The target is the bacterial small ribosomal subunit protein bS6.

Target sequence: MKHLVEHPRVTREYETIFILRPDLLEEDRTKVIERVQGTIEKLGGAILKTEDWGKRKLAYNIKKNSHGIYFYYQYLGFNDLVTELERNFRILEPVLKYLTIKLDEVDREARIAEAAQQVEEDKTPIIDRHREPILLNEDDDDDDDID

Starting binder: RRRRRVRIRYTIGGSALELVAEPDPEDSSVARVHVEVLDARPEEGEEIARRVRAALAPFGEVEVSISASSARAFMAVLKALIRRGVPVDLRRLQ

Computed backbone of the complex, before any changes:
């Protein structure tokens, strides 16, 4: 019998933003989303939260697009899961850009339970109507103004 | 002459924030703004984004890039900026 050295699979939290072409039909958008979610689930991950941020102006043109449809995913997984997910992003023609942030190691079941509670209170909109005092001073220690 | 290079430093709680704005060399109607966030805690992301958004007001169209000392602070600021309609450059982000 082979003695296997088992490293405990260490679950890690990740956040991914990906951007789709703005001209996708709803059904094509759905296919991409199903592929993304399916990849996470098939590789033993767990989706904690998804957000559709809608069409937004890009900071720079990507593949001749000035806009894109932004999605935010918060999920649990492993390094090899993220590698495969990002390979899918590179292959999927509608995907303009993606970014993944690797976060802390977590306990899978506790994190899932915590996230389930969080969903019910995420309905408060962010409102930017208040005037904000300037609390900081300008510091010109190391640079000149461009004129 | 539309744009100037501007360097602004803020302190928010215990966090240092530096904003550098300059014209995009390929499109002078757009300002490139780099925001460096040092030692920020994730809960400060909304306040940081508020300060950045206010600081961007004189520049018209902007491209924003972010660097931060932690992944959580980076994502918190990024999310808060995107929610406020600020386009953020995802190239070379942390």
């Amino acid at each position: 019998m082979k003695h296997l050295v088992e490293h405990p699979r260490v679950t890690r939290e990740y956040e991914t933003i990906f951007i789709l072409r703005p001209d996708l039909l709803e059904e094509d958008r759905t296919k991409v989303i199903e592929r993304v979610q399916g990849t996470i689930e098939k590789l033993g991950g767990a989706i904690l939260k998804t957000e559709d941020w809608g069409k937004r102006k890009l900071a720079y043109n990507i593949k001749k697009n000035s806009h894109g449809i932004y999605f935010y995913y918060q999920y649990l997984g492993f390094n090899d899961l993220v590698t495969e997910l990002e390979r899918n992003f590179r292959i999927l023609e509608p995907v303009l850009k993606y970014l993944t942030i690797k976060l802390d190691e977590v306990d899978r079941e506790a994190r899932i339970a915590e996230a389930a509670q969080q969903v019910e209170e995420d309905k408060t909109p962010i409102i930017d109507r208040h005037r904000e005092p300037i609390l900081l001073n300008e510091d010109d220690d190391d640079d000149d103004d461009i004129d | 002459r539309r744009r100037r290079r501007v360097r602004i430093r803020y302190t928010i709680g215990g966090s240092a924030l530096e904003l550098v704005a300059e014209p995009d060399p390929e499109d002078s109607s757009v300002a490139r703004v780099h925001v460096e966030v040092l030692d920020a805690r994730p809960e400060e992301g909304e306040e940081i984004a508020r300060r950045v958004r206010a600081a961007l007001a004189p520049f018209g169209e902007v491209e924003v890039s972010i660097s931060a000392s932690s992944a959580r602070a980076f994502m918190a600021v990024l999310k808060a900026l995107i929610r406020r309609g600020v386009p953020v450059d995802l190239r070379r982000l942390q």

All structures and outcomes here are computed, judged from the modelled interface rather than measured.

## Mutant 1: position 71

Q: What does A to N at position 71, in the binder's second helix, do?

A: Predicted affinity increases. A71 rests against the target's I101. Asparagine keeps that contact and adds a hydrogen bond to the backbone of target K102, which a methyl side chain cannot make. That bond probably explains the gain, though the pose also shifts, bringing binder L90 onto target L99 and drawing binder R72 off target L103. This mutant becomes the current lead.

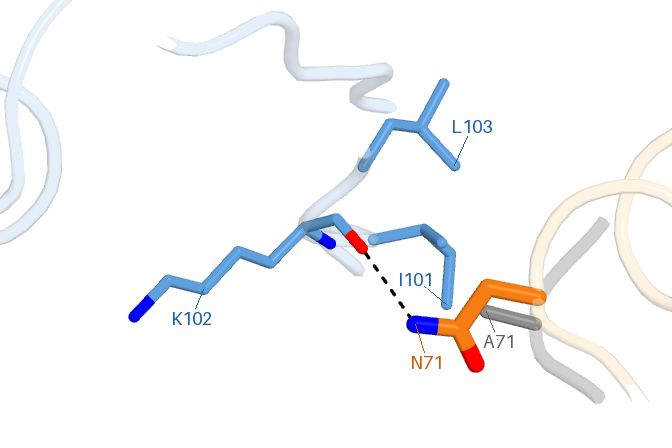
A to N at position 71 near target I101, K102 and L103, with the old side chain gray, the new one orange and target residues blue. The close-ups each come from a single predicted structure, whose polar contacts are dashed; the text goes by what most predictions agree on, which may be fewer bonds.

## Mutant 2: position 50

Q: How does R to Q at position 50, in the first helix, fare?

A: Predicted binding is unchanged. Both side chains only graze the target's D128, so the positive charge seems to contribute little. The current lead stays.

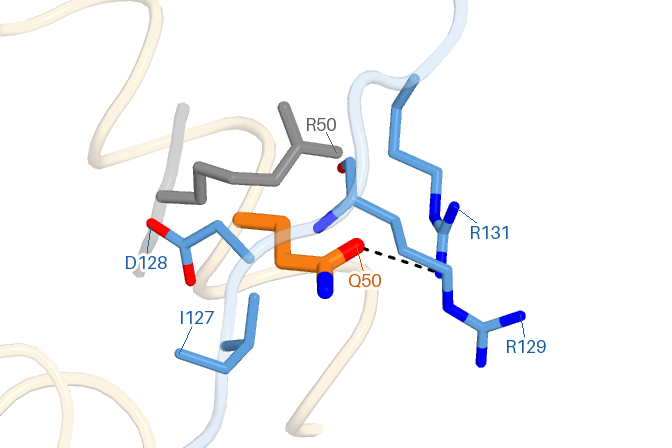
R to Q at position 50, with target I127, D128, R129 and R131.

## Mutant 3: position 82

Q: What about I to E at position 82, in the second helix?

A: The mutant ranks lower and is dropped. I82 lies against the target's W53 and Y70. Glutamate keeps the W53 contact and a backbone hydrogen bond to target R56, and even gains a salt bridge to R56, but it loses Y70. Binder L78 also leaves target I17. A charge pair is apparently a poor trade for hydrophobic packing between aromatic rings.

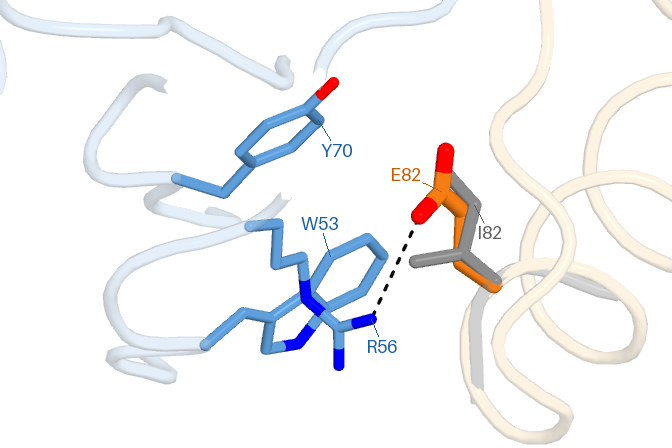
I to E at position 82, with target W53, R56 and Y70 and the old binder laid onto the new pose.

## Mutant 4: positions 75 and 82

Q: What follows from M to L at position 75 with I to A at position 82?

A: Predicted affinity decreases sharply. In the second helix, M75 spans the target's E15, I17 and I101, while the shorter, branched leucine misses I17. Alanine at 82 loses target Y70, as glutamate did. The binder shifts, giving up its N71 hydrogen bond and the contact between its L90 and target L99. Thinner packing is a likely cause, but neither mutation can be blamed alone. Both are discarded.

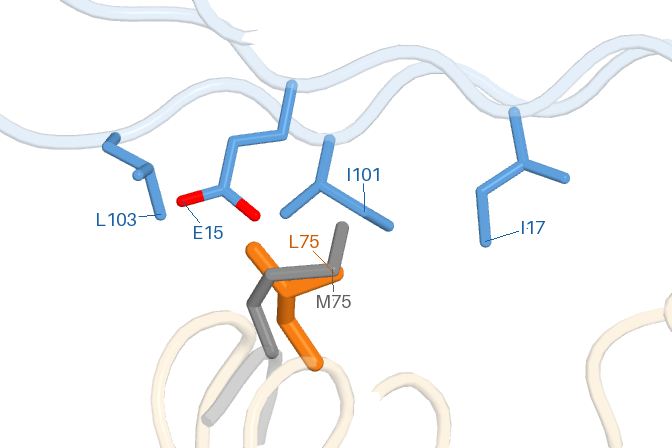
M to L at position 75, with target E15, I17, I101 and L103.

## Mutant 5: position 89

Q: Does D to Y at position 89, in the loop after the second helix, matter?

A: It ranks level with the current lead and is not kept. Aspartate touches the target's Y60, and the larger tyrosine covers A59 as well. Binder K79 gains a salt bridge to target E15, but binder R91 slips off Y60. The gains and losses may simply cancel.

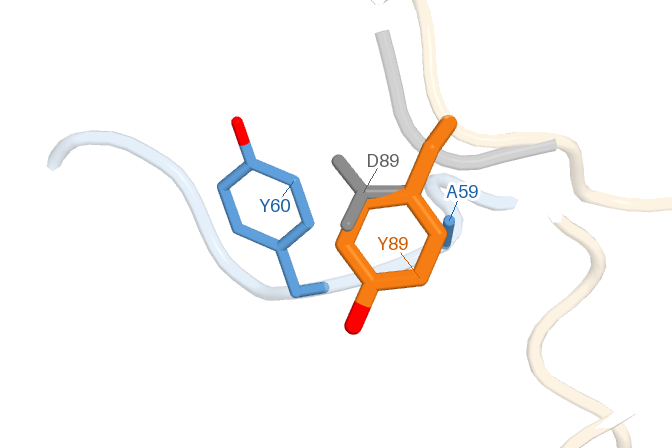
D to Y at position 89, with target A59 and Y60.

## Mutant 6: positions 50 and 87

Q: How does R to E at position 50 do alongside P to Y at position 87?

A: The pair comes out behind in the prediction and is set aside. E50 only brushes the target's D128, R129 and H130, and Y87 meets the same target residues as proline, K57 and A59. Binder L90 loses target L99, while binder K79 pairs with target E15. Removing proline may loosen the loop, but the contacts do not settle which mutation is responsible.

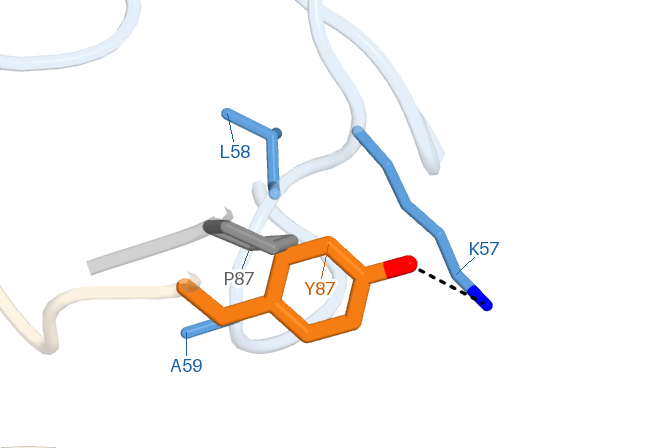
P to Y at position 87, with target K57, L58 and A59.

## Mutant 7: positions 47 and 78

Q: What happens with E to A at position 47 and L to M at position 78?

A: This is a better predicted binder. Position 47, in the first helix, has no lasting target contact either way. In the second helix, L78 sits against target I17, whereas the flexible methionine lightly touches both I17 and L99. As the pose adjusts, binder D89 gains a salt bridge to target K97, while binder P87 and R91 lose target K57 and Y60, respectively. The salt bridge may help, though neither mutation is tested alone. Both enter the current lead.

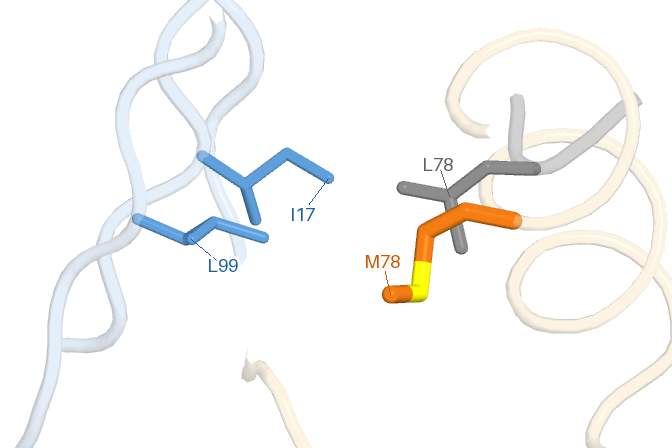
L to M at position 78, with target I17 and L99.

## Mutant 8: positions 3 and 11

Q: What comes of R to K at position 3 plus T to A at position 11?

A: The ranking holds steady, and neither is adopted. Position 3, near the binder's N-terminus, stays positive and makes no regular contact. In the first strand, alanine skims target P133 and I134 where threonine had no steady partner, evidently too lightly to matter.

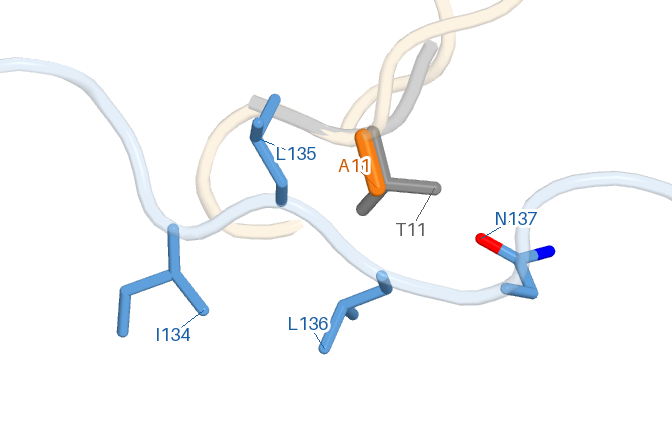
T to A at position 11, with target I134, L135, L136 and N137.

## Mutant 9: position 93

Q: What is the effect of L to R at position 93, near the binder's C-terminus?

A: Predicted binding is reduced, so leucine stays. Neither residue holds on to the target, which suggests an indirect effect. In the shifted pose, binder D89 loses its salt bridge to target K97, and a new one between binder R5 and target D143 does not appear to compensate.

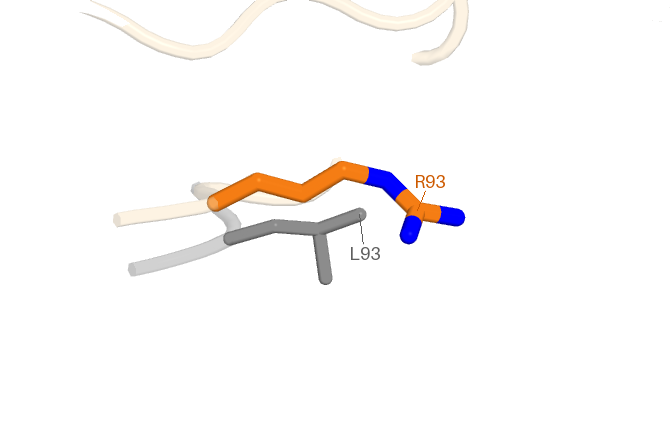
L to R at position 93, with no target residue close enough to draw.

## Mutant 10: positions 10 and 88

Q: How do Y to F at position 10 and V to I at position 88 fare together?

A: The mutant ranks far lower and is rejected. Position 10, in the first strand, loses a hydroxyl but has no steady target contact in either model. The bulkier I88 grazes target Y70 as well as the A59 that valine touched. Those differences explain little, but the neighbouring loop loses its grip: binder D89, L90 and R92 part from target K97, I17 and I101, respectively. Either mutation might be what unsettles it.

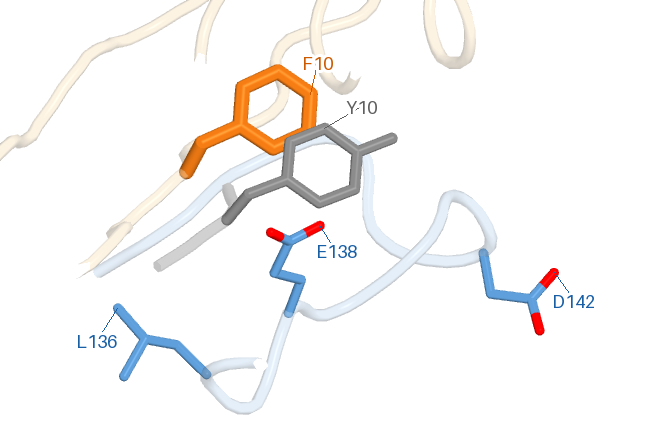
Y to F at position 10, with target L136, E138 and D142.

## Mutant 11: position 72

Q: What does R to N at position 72, in the second helix, change?

A: Predicted affinity stays about the same. In the current lead, R72 lies against target L103 and forms a salt bridge with target D104. Asparagine hardly reaches either, so these contacts look dispensable, perhaps because water competes well for such a charge pair. The mutation is not kept.

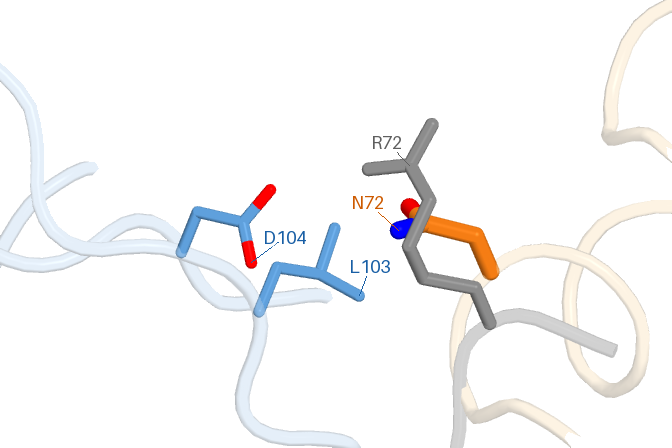
R to N at position 72, with target L103 and D104.

## Mutant 12: position 92

Q: And R to S at position 92, in the C-terminal loop?

A: It is a poorer predicted binder, so arginine remains. R92 leans on target I101, plausibly using its long hydrocarbon stem, and serine is too short to follow. Binder D89 also loses its salt bridge to target K97, and binder R91 moves near that lysine, putting like charges together.

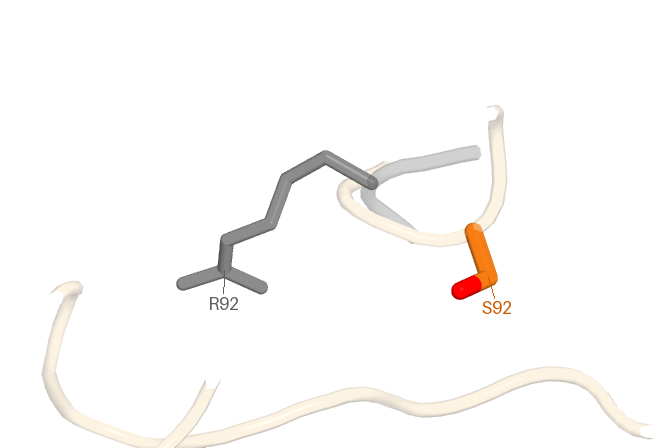
R to S at position 92, with the old binder laid onto the new pose and no target residue close enough to draw.

## Mutant 13: positions 63 and 72

Q: What results from E to Q at position 63 with R to A at position 72?

A: The pair comes out ahead in the prediction. In the fourth strand, E63 touches target A59. Glutamine does too, and adds a hydrogen bond to its backbone; unlike a carboxylate, an amide can donate one. A72 gives up the salt bridge to target D104 and only skims target L103. Since asparagine at 72 made no difference, Q63 is the likelier source of the gain, though it is not tested alone. Both join the current lead.

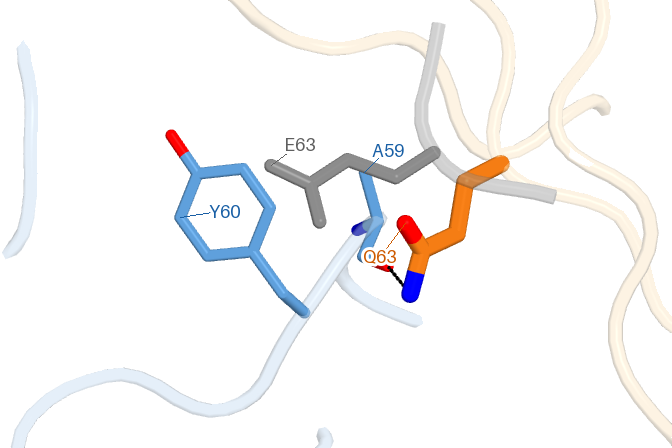
E to Q at position 63, with target A59 and Y60.

## Mutant 14: positions 1 and 74

Q: Where do R to V at position 1 and F to I at position 74 leave the design?

A: Predicted affinity decreases, and both are dropped. Position 1 has no stable target contact before or after. F74, in the second helix, covers target L99 and I101, while the smaller isoleucine holds neither. Binder M78 also loses target I17, and binder D89 loses its bonds to target Y60 and K97. Removing the ring is the more plausible cause, although the mutations are not separated.

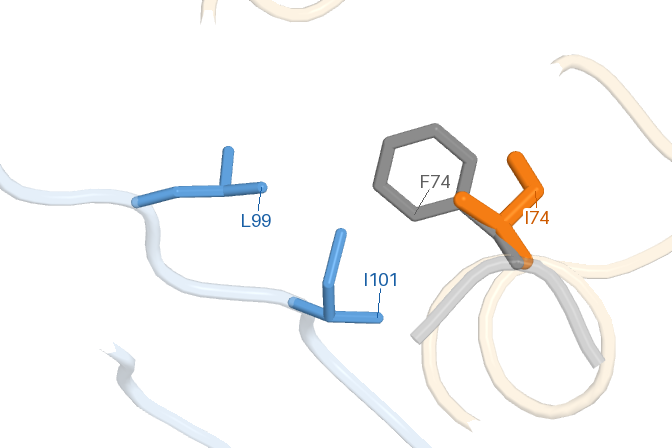
F to I at position 74, with target L99 and I101.

## Mutant 15: position 91

Q: How does R to K at position 91, in the C-terminal loop, compare?

A: The two are about even in the prediction. Both residues are long and positive, and both make only glancing contact with target L99. The current lead stands.

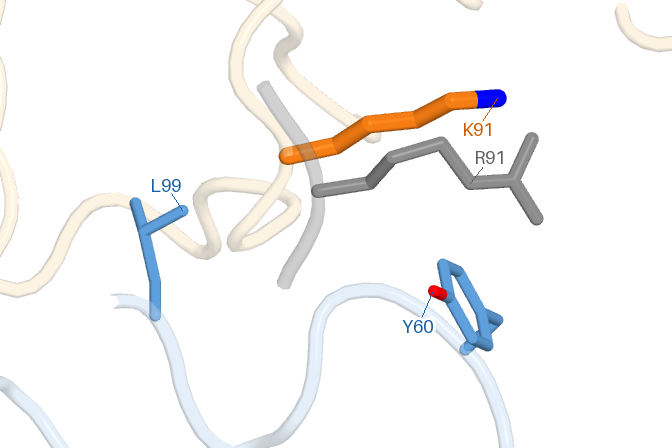
R to K at position 91, with target Y60 and L99.

## Mutant 16: positions 7 and 91

Q: What about R to T at position 7 with R to L at position 91?

A: Predicted binding is unchanged, and neither is carried forward. In the first strand, R7 brushes the target's acidic run from D140 to D143, while threonine settles against D141. Leucine at 91 skims target L99 just as arginine does. Binder M78 loses its packing against target I17 and L99, with no net cost apparent.

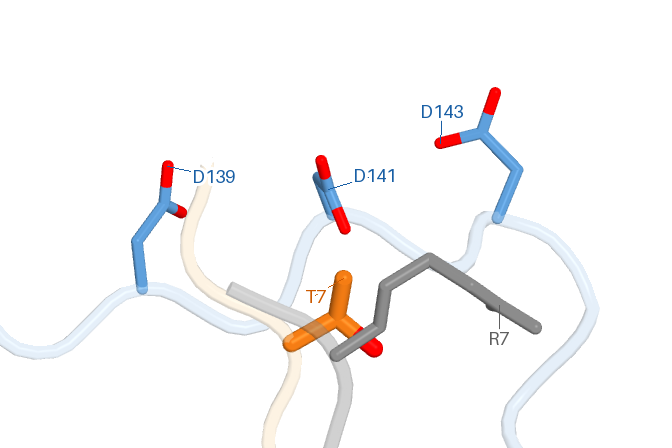
R to T at position 7, with target D139, D141 and D143.

## The final design

The best design is mutant 13, which ranks far higher than the start and has a confidently predicted interface. It carries E to A at position 47, E to Q at 63, A to N at 71, R to A at 72 and L to M at 78.

Final sequence: RRRRRVRIRYTIGGSALELVAEPDPEDSSVARVHVEVLDARPEEGEAIARRVRAALAPFGEVQVSISASSNAAFMAVMKALIRRGVPVDLRRLQ

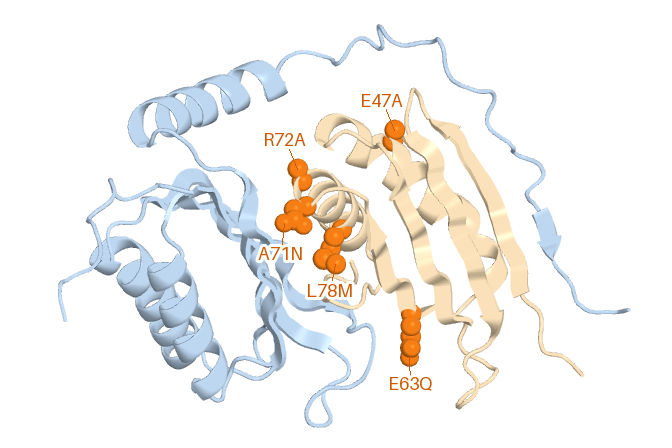
The final complex, with the target pale blue, the binder pale orange and side chains that differ from the start as orange spheres.

## What this target wants

The predictions favor a hydrophobic second helix laid across the target's strands. Binder F74, M75 and M78 cover the patch formed by target I17, L99 and I101, and binder I82 meets target W53 and Y70. Mutants with a smaller side chain at 74, a shorter one at 75, or a small or charged one at 82 all rank lower.

Around that core, the models favor amides at binder positions 63 and 71, which hydrogen bond to the target backbone at A59 and K102. Binder K79 and R83 supply positive partners for target E15 and E51, though neither position is varied.

The binder's C-terminal loop is best left undisturbed, with hydrophobic L90 against the target's strands, a long side chain at 92 and D89 paired with target K97. Every mutant that breaks that pair ranks lower, although tyrosine at 89 is tolerated before it forms. Binder positions 72 and 91 are more forgiving. Above all, the predictions argue against giving up hydrophobic packing to gain a salt bridge.